# Fitting a helical minibinder to a ferritin-like surface

A protein surface rich in charged side chains poses an awkward chemical problem. Water already solvates those groups well, so a binder that covers them must offer something in return, while also fitting the small nonpolar patches between them. Our target, a Ferritin/DPS domain-containing protein, presents such a mixture across its helices and neighbouring loops.

Target sequence: MSKINIGISDGDRAEVNKILSKVLADEYVLYTKTRNYHWNVVGPQFSEYHKLFSDQYEALDGDIDEIAERIRSLGAMTPATLAEFAKTSRLEEHPGVYPDASTMIANLLVDHETVIRTLRADVDSCVKHNDAGTADFLTGLLEKHEKTAWMLRSMLEK

The binder is an 85-residue minibinder that meets this site with two helices.

Starting sequence: GNNPFEGMTAEELRAEIAFLKGEHSRLLDIFIDLARYDADYREDGDDENAEAARATLYKLDGILTAIDRMINAAERELRRVEAAQ

Predicted structure:
Amino acid sequence: MSKINIGISDGDRAEVNKILSKVLADEYVLYTKTRNYHWNVVGPQFSEYHKLFSDQYEALDGDIDEIAERIRSLGAMTPATLAEFAKTSRLEEHPGVYPDASTMIANLLVDHETVIRTLRADVDSCVKHNDAGTADFLTGLLEKHEKTAWMLRSMLEK
Amino acid sequence: GNNPFEGMTAEELRAEIAFLKGEHSRLLDIFIDLARYDADYREDGDDENAEAARATLYKLDGILTAIDRMINAAERELRRVEAAQ
């Protein structure tokens, strides 16, 4: 810990890593739910949704790796177990529930919106803790989620 | 199988499909609103209201799924009836 000399205090790096650990848990739950829907979607638009959900969880997988590696680069071990992610995440899962495709889209939309609001607050907190690098990274992630939310919302429009 | 739409005319099937799609859309809007409230309740630490919202969301999901299955069955029957003409 004290061996890191990048212009961010030990205390500030610890606070940013608390933020990143919650983001990681949310991203992992969202990834898992998107993967669930990729496997379980049915209906006349199966091919479209099956591909949509795979594209989305593949993007989330990449983001998950970047978040975990940022935690490591700031000097902490990263949370890395399903039990920790499920406990820490703000997102809810629905074991044994298999919604229709429109409801799957609705659930993901609300989850992406929750992550967007959380990331917006987290960007401000990272600036307060002198970590412009993490603030910039989370801003990029925020924009990705806003785009995904727009696409999901468009699929629900009448 | 059990076909609740057997014996309906194409006109009756189209009317039923339109009604079911309208009800699904209306209930899905309610579902989305409640899912957003559930998320806000959890964010605010209001566990009692979050749990109540979640219980209602479970029931709505079951209803939405049932209506979706009815729409699909009615559409299959409509195609069968129109092909027989």
């Amino acid at each position: 810990m004290s061996k890191i000399n990048i212009g961010i205090s030990d205390g500030d790096r610890a606070e940013v890593n608390k933020i990143l650990s919650k983001v990681l848990a949310d991203e992992y739950v969202l990834y898992t739910k998107t993967r669930n829907y990729h496997w379980n979607v049915v209906g006349p638009q199966f091919s479209e949704y099956h591909k949509l959900f795979s594209d989305q969880y593949e993007a989330l997988d990449g983001d998950i790796d970047e978040i975990a590696e940022r935690i490591r680069s700031l000097g902490a071990m990263t949370p890395a177990t399903l039990a920790e992610f499920a406990k820490t995440s703000r997102l809810e899962e629905h074991p044994g529930v298999y919604p229709d495709a429109s409801t799957m889209i609705a659930n993901l939309l609300v989850d992406h919106e929750t992550v967007i609001r959380t990331l917006r607050a987290d960007v401000d907190s990272c600036v307060k803790h002198n970590d412009a690098g993490t603030a910039d990274f989370l801003t990029g992630l925020l924009e990705k989620h806003e785009k995904t939310a727009w696409m999901l919302r468009s699929m629900l429009e009448k | 199988g059990n076909n609740p739409f057997e014996g309906m005319t194409a006109e009756e099937l189209r009317a039923e499909i339109a009604f079911l799609k309208g009800e699904h859309s209306r209930l899905l809007d309610i579902f989305i609103d409640l899912a957003r409230y559930d998320a806000d309740y959890r964010e605010d630490g209001d566990d009692e209201n979050a749990e109540a919202a979640r219980a209602t969301l479970y029931k709505l999901d079951g209803i939405l799924t049932a209506i979706d299955r009815m729409i699909n069955a009615a559409e299959r029957e409509l195609r069968r009836v129109e092909a027989a003409q």

Nothing here has been measured: the structures are computed, and every verdict on binding is inferred from them. Each mutant is built from, and compared with, the best design so far, called the parent. Replacements always refer to the binder.

## 1. What does R42Y do beside a glutamate?

R42, on the binder's first helix, lies against target E92, forms a salt bridge with it, and hydrogen-bonds to the backbone of target R90. With tyrosine here, predicted affinity decreases sharply.

The ring still rests on E92, but the polar links disappear, and binder L28 loses touch with target T103. Covering the glutamate seems a poor substitute for pairing with its charge, and the parent keeps R42.

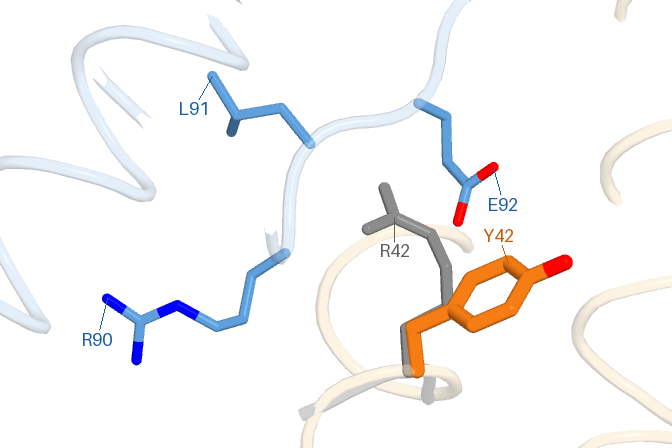
R42Y beside target R90, L91 and E92, with the old side chain in gray, the new one in orange and target residues in blue. Each close-up shows one of several predicted models, with close polar atoms joined by dashes; the discussion ignores those that don't recur across predictions.

## 2. How does the charge reversal D29K fare?

Binder D29, also on helix 1, makes a salt bridge with target K158. The replacement is predicted to be very damaging.

K29 finds no lasting partner. The likely cost is the lost ion pair, perhaps compounded by repulsion between the lysines.

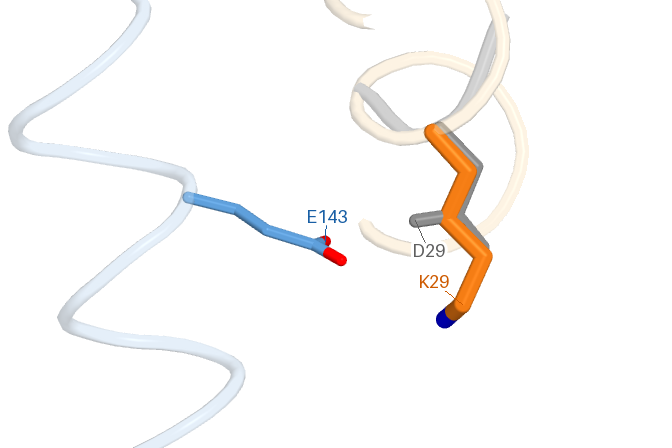
D29K with target E143, the old binder laid onto the new pose.

## 3. What happens when H24Q swaps polar groups?

H24 on helix 1 hydrogen-bonds to target D100. Glutamine is expected to reduce affinity.

Although an amide can donate hydrogen bonds, Q24 holds no steady contact, and binder L28 again parts from target T103. Histidine's rigid ring may present its donor at a better angle.

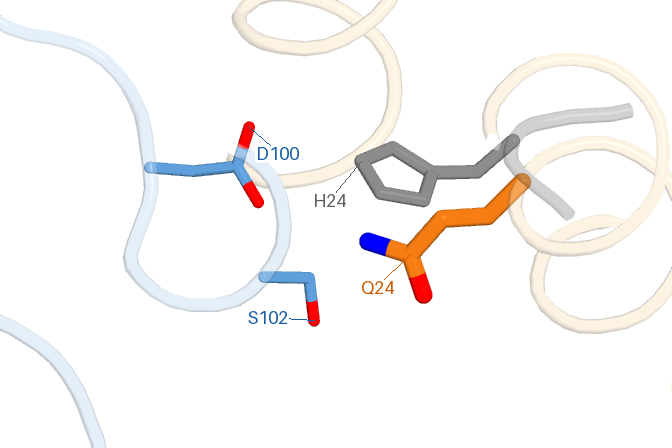
H24Q near target D100 and S102.

## 4. What comes of I32V+R42D+N72K?

Binder I32 sits against target A106, binder R42 engages target R90 and E92, and N72 on helix 2 just grazes target P44. Together the replacements are predicted to weaken binding greatly.

The mutant has no reliable modelled placement, so its contacts cannot be read. An acid facing E92 is a plausible culprit, but its effect cannot be separated from the shorter valine or the added lysine.

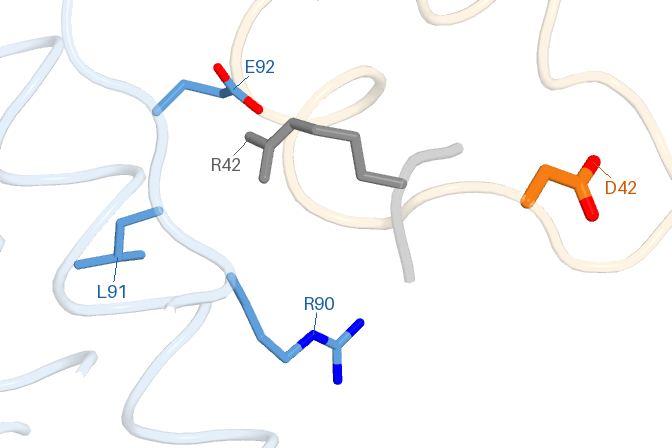
R42D laid onto the parent's pose, with target R90, L91 and E92.

## 5. How does helix 1 respond to H24F+R36H+R42E?

Binder H24 bonds to target D100, and binder R42 to target R90 and E92. Between them, R36 lies across target V110 and pairs with target E113, close to the like charge of target R153. Predicted affinity decreases steeply.

The binding geometry becomes uncertain. Removing a hydrogen-bond donor and both arginines probably leaves the target's acids short of partners, though no single replacement can be blamed.

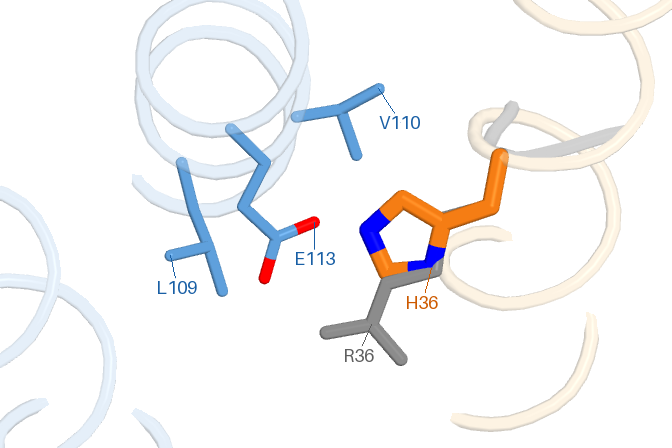
R36H overlaid on the parent's pose, beside target L109, V110 and E113.

## 6. What does L28V+Y58G+D68E do across the helices?

L28 on helix 1 contacts target S102 and T103. On helix 2, Y58 covers target H94 and V97, while D68 presses against another acid, target D100. This combination is expected to reduce affinity severely.

No trustworthy pose emerges. Glycine removes the ring and tends to destabilize helices, valine shortens the reach, and glutamate retains the like charge, so several causes are possible.

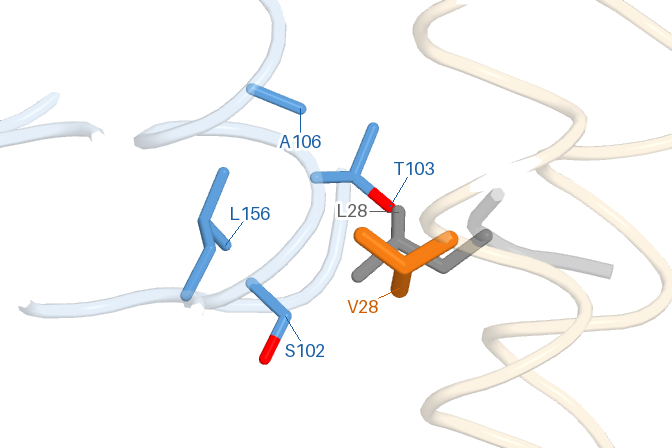
L28V with target S102, T103, A106 and L156.

## 7. What follows from changing aromatics with F31Y+Y37D?

Both positions are on helix 1, where F31 rests on target T103 and N107 and Y37 has no regular target contact. The pair is predicted to be advantageous, and this mutant becomes the parent.

Y31 preserves the ring's contacts and adds a hydrogen bond to N107, while D37 stays out of the interface. A hydroxyl meeting a nearby amide is an appealing explanation, although the added charge at position 37 could also contribute.

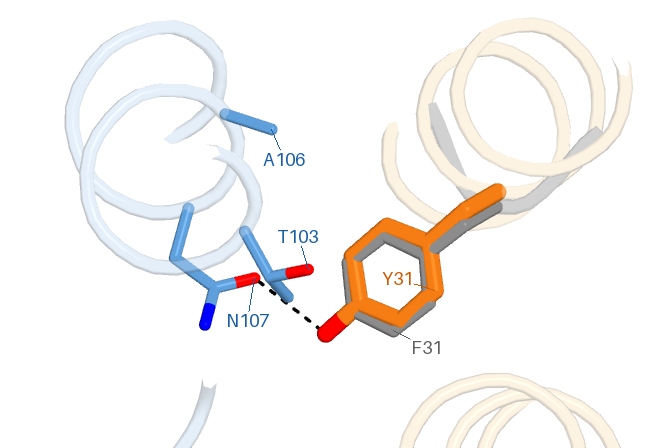
F31Y against target T103, A106 and N107.

## 8. How does S25D+R36A+Y58R compare?

Binder S25 brushes target K158, binder R36 engages target V110 and E113, and binder Y58 leans on target V97. A large decrease in affinity is predicted.

The placement is too uncertain to assign contacts. Any attraction between the new aspartate and K158 may be outweighed by losing the salt bridge at position 36 and the ring at 58.

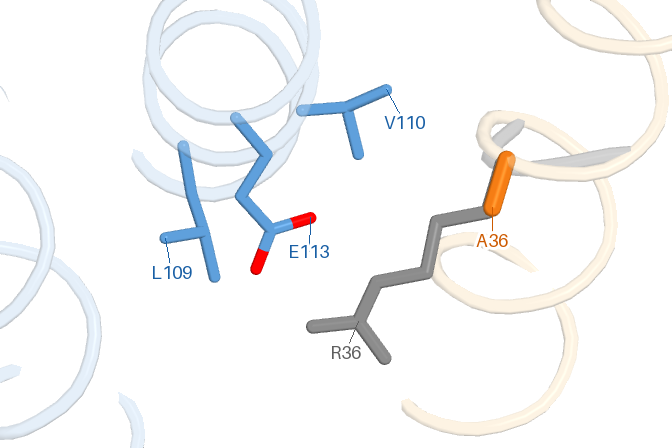
R36A superimposed on the parent's pose, with target L109, V110 and E113.

## 9. What if D68I removes a like charge?

Binder D68 touches target D100, putting negative charges close together. Isoleucine is predicted to weaken binding.

I68 still contacts D100, and binder Y31 now reaches target A106. However, binder H24 loses its hydrogen bond to D100, and binder L28 leaves target T103. A branched nonpolar group may crowd the carboxylate or shield it from water, costing more than the relief of repulsion saves.

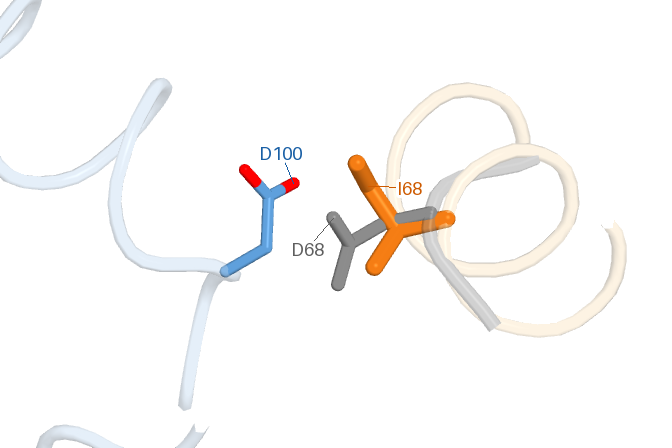
D68I next to target D100.

## 10. How does D61M suit the target's loop?

D61 on helix 2 lies against target P99. With methionine, predicted affinity increases, and the replacement is carried forward.

M61 spans target H94, V97 and P99. Binder Y31 also gains contact with target A106, and binder Y58 with H94. A flexible, nonpolar side chain probably suits this patch of rings and methyl groups better than a carboxylate that must shed water to approach it.

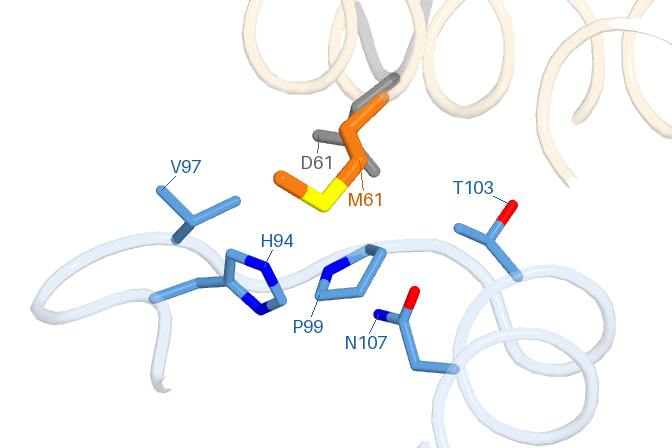
D61M among target H94, V97, P99, T103 and N107.

## 11. What is the effect of R36K+R54Y+N72D?

Binder R36 contacts target V110 and pairs with target E113. On helix 2, R54 forms a salt bridge with target E92 and N72 skims target P44. The mutant is predicted to be strongly damaging.

K36 hardly reaches the arginine's partners, D72 has none, and binder Y31 slips off target A106. Y54 does lie along target E92 and H94 and bond to the backbone of target E93, but these additions apparently fail to offset the lost salt bridges.

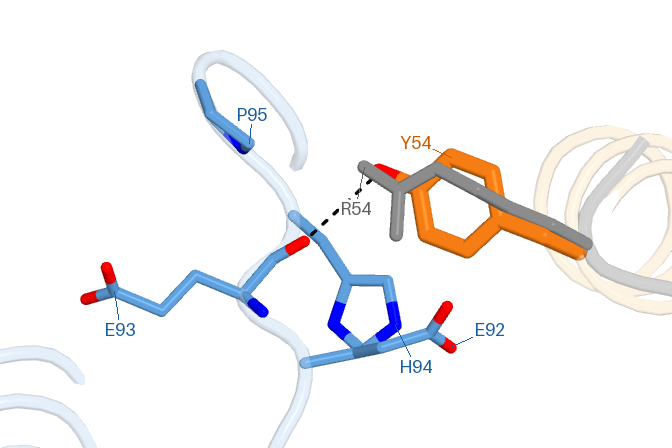
R54Y beside target E92, E93, H94 and P95.

## 12. What does A39E+L64Y do at lightly engaged positions?

A39 on helix 1 makes glancing contact with target T114 and R117, as L64 on helix 2 does with target D100 and T103. Enlarging both is expected to reduce affinity substantially.

Neither new side chain gains a firm contact. Meanwhile, binder D40 and E43 lose their salt bridges to R117, and binder L28 loses T103. The extra bulk or charge may disturb neighbours that were already well paired.

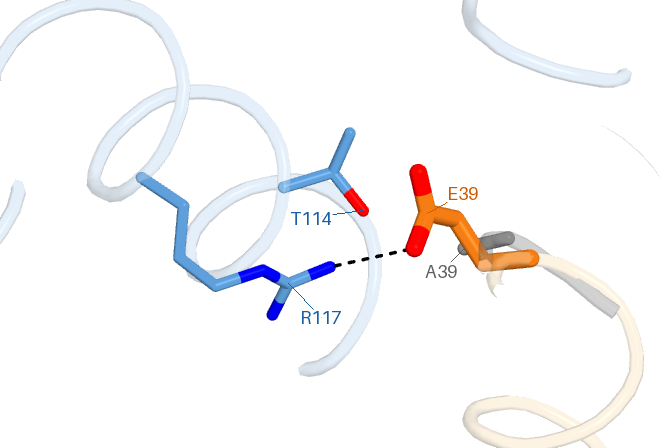
A39E near target T114 and R117.

## 13. How do the nonpolar replacements R36F+D38I+Y58F fare?

Binder R36 meets target V110 and E113, D38 on helix 1 only brushes target E92, and binder Y58 covers target H94 and V97. Predicted affinity decreases.

F36 spreads over target V110, E113 and R117, I38 settles against E92, and F58 keeps the tyrosine's partners. Contact is plentiful, but the salt bridge to E113 is gone, and covering charged groups with hydrocarbon probably carries a penalty.

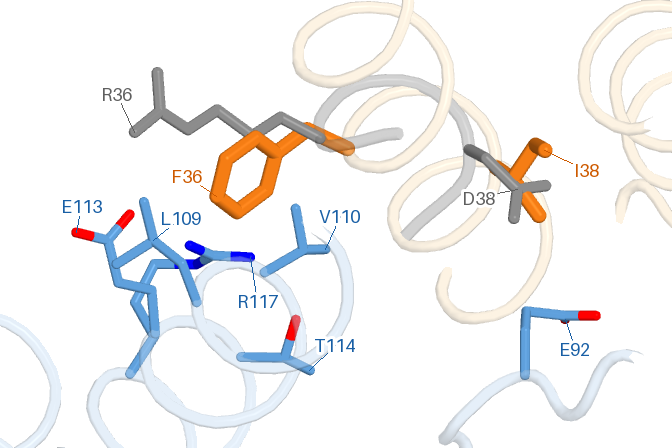
R36F and D38I with target E92, V110, E113 and R117.

## 14. What changes with L28R+Y58H+N72E?

Binder L28 rests on target S102 and T103, binder Y58 on target H94 and V97, and binder N72 faintly touches target P44. The set is predicted to weaken binding markedly.

R28 lies against S102 and target L156, hydrogen-bonding to the former and to the latter's backbone. H58, however, retains just a trace of contact with V97, and E72 merely grazes target G43. Weaker coverage of the loop may outweigh the new bonds, though arginine could carry its own cost.

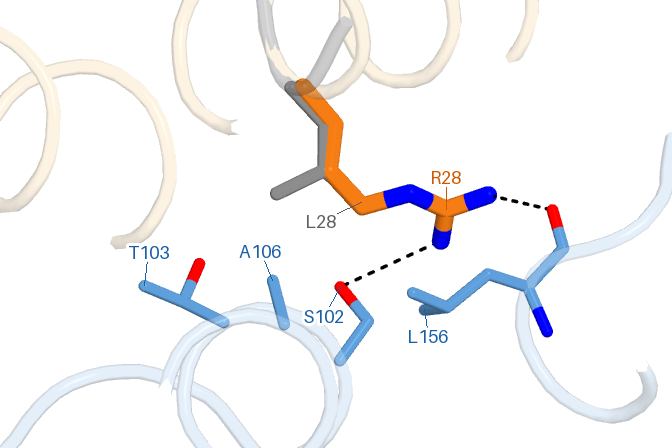
L28R among target S102, T103, A106 and L156.

## 15. What happens when M61H+T65H+D68Y puts rings on helix 2?

Binder M61 spans target H94, V97 and P99, binder T65 skims target Y98, P99 and D100, and binder D68 abuts D100. The computed result is a large decrease in affinity.

H61 keeps V97 and P99 but misses H94, H65 makes only faint contact, and Y68 lies on D100. Binder Y58 also loses H94, and binder Y31 loses target A106. The contacts that arrived with methionine are thus undone, suggesting that these rigid rings fit the loop less closely.

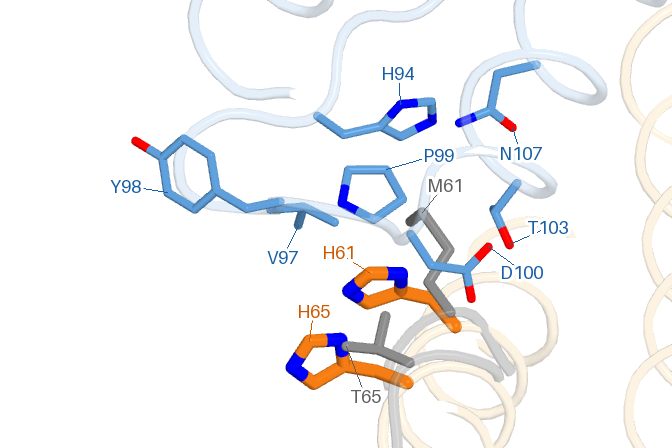
M61H and T65H with target H94, V97, Y98, P99 and D100.

## 16. What does removing acids with D38N+E43L+D68S do?

On helix 1, D38 sits at the fringe of target E92 and E43 forms a salt bridge with target R117. Binder D68 still faces target D100. These replacements are expected to enhance affinity, and all pass into the parent.

N38 hydrogen-bonds to E92, and S68 touches D100 without a competing charge. L43 gives up the salt bridge to nestle against target R90, T114 and T118, while binder R42 adds a bond to the backbone of target L91. Reduced repulsion and new packing may both help, but their shares are unresolved.

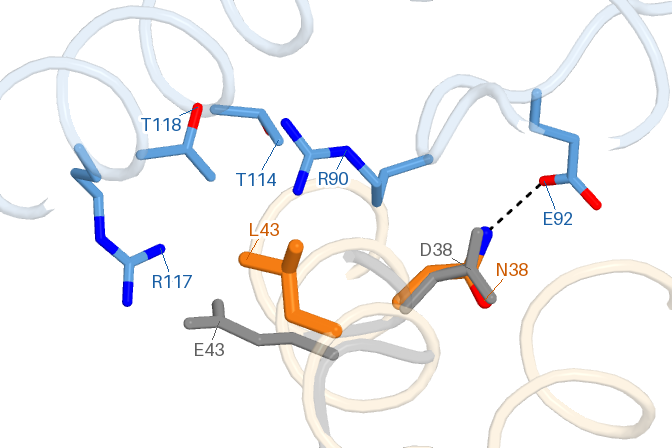
E43L and D38N with target R90, E92, T114, R117 and T118.

## 17. What does F19R bring?

F19 on helix 1 has no persistent contact with the target. Arginine is predicted to be tolerated, with affinity essentially unchanged.

R19 makes no steady contact either, which probably explains why so large a chemical change matters so little. The parent retains F19.

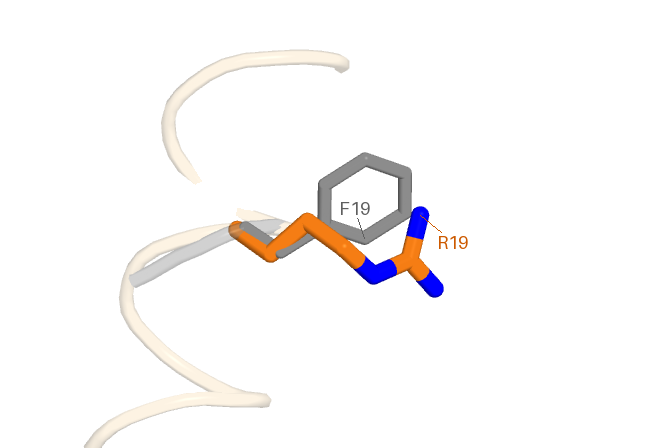
F19R, with no target residue close enough to be drawn.

## The resulting design

The best design overall is mutant 16, which carries F31Y+Y37D+D38N+E43L+D61M+D68S relative to the start. Its predicted affinity is far higher than the starting design's, and its interface is modelled with confidence.

Final sequence: GNNPFEGMTAEELRAEIAFLKGEHSRLLDIYIDLARDNADYRLDGDDENAEAARATLYKLMGILTAISRMINAAERELRRVEAAQ

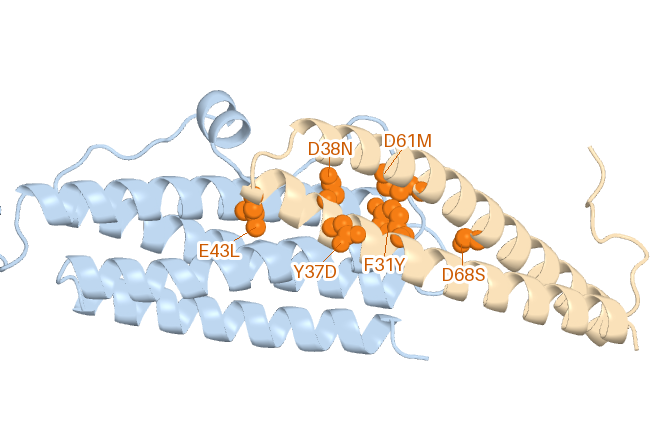
The final complex, with the target in pale blue, the binder in pale orange and side chains that differ from the start as orange spheres.

## What this target wants from a binder

The predictions favor complementary partners for the target's charges. Binder R42 and R54 pair with target E92, binder R36 with target E113, and binder D29 and D40 with target K158 and R117, respectively. Binder H24 supplies a hydrogen bond to target D100. Single replacements support R42, D29 and H24 most directly, while the case for the others rests on combinations and modelled contacts.

Among these polar links, the predictions favor close nonpolar packing. Binder L28, I32 and A35 follow the target helix from S102 to V110, alongside a tyrosine at binder position 31 that can bond to target N107. The target loop at H94, V97 and P99 suits a flexible methionine at binder position 61 and, less certainly, a large aromatic at 58. Neutral polar residues at binder positions 38 and 68, together with leucine at 43, are favored as a set.

The changes to avoid, on these predictions, are reversing paired charges, trading the interface arginines for residues that merely cover their partners, setting bulky nonpolar groups against target D100, and enlarging binder positions 39 and 64 together. A new contact is best judged alongside whatever its neighbours lose.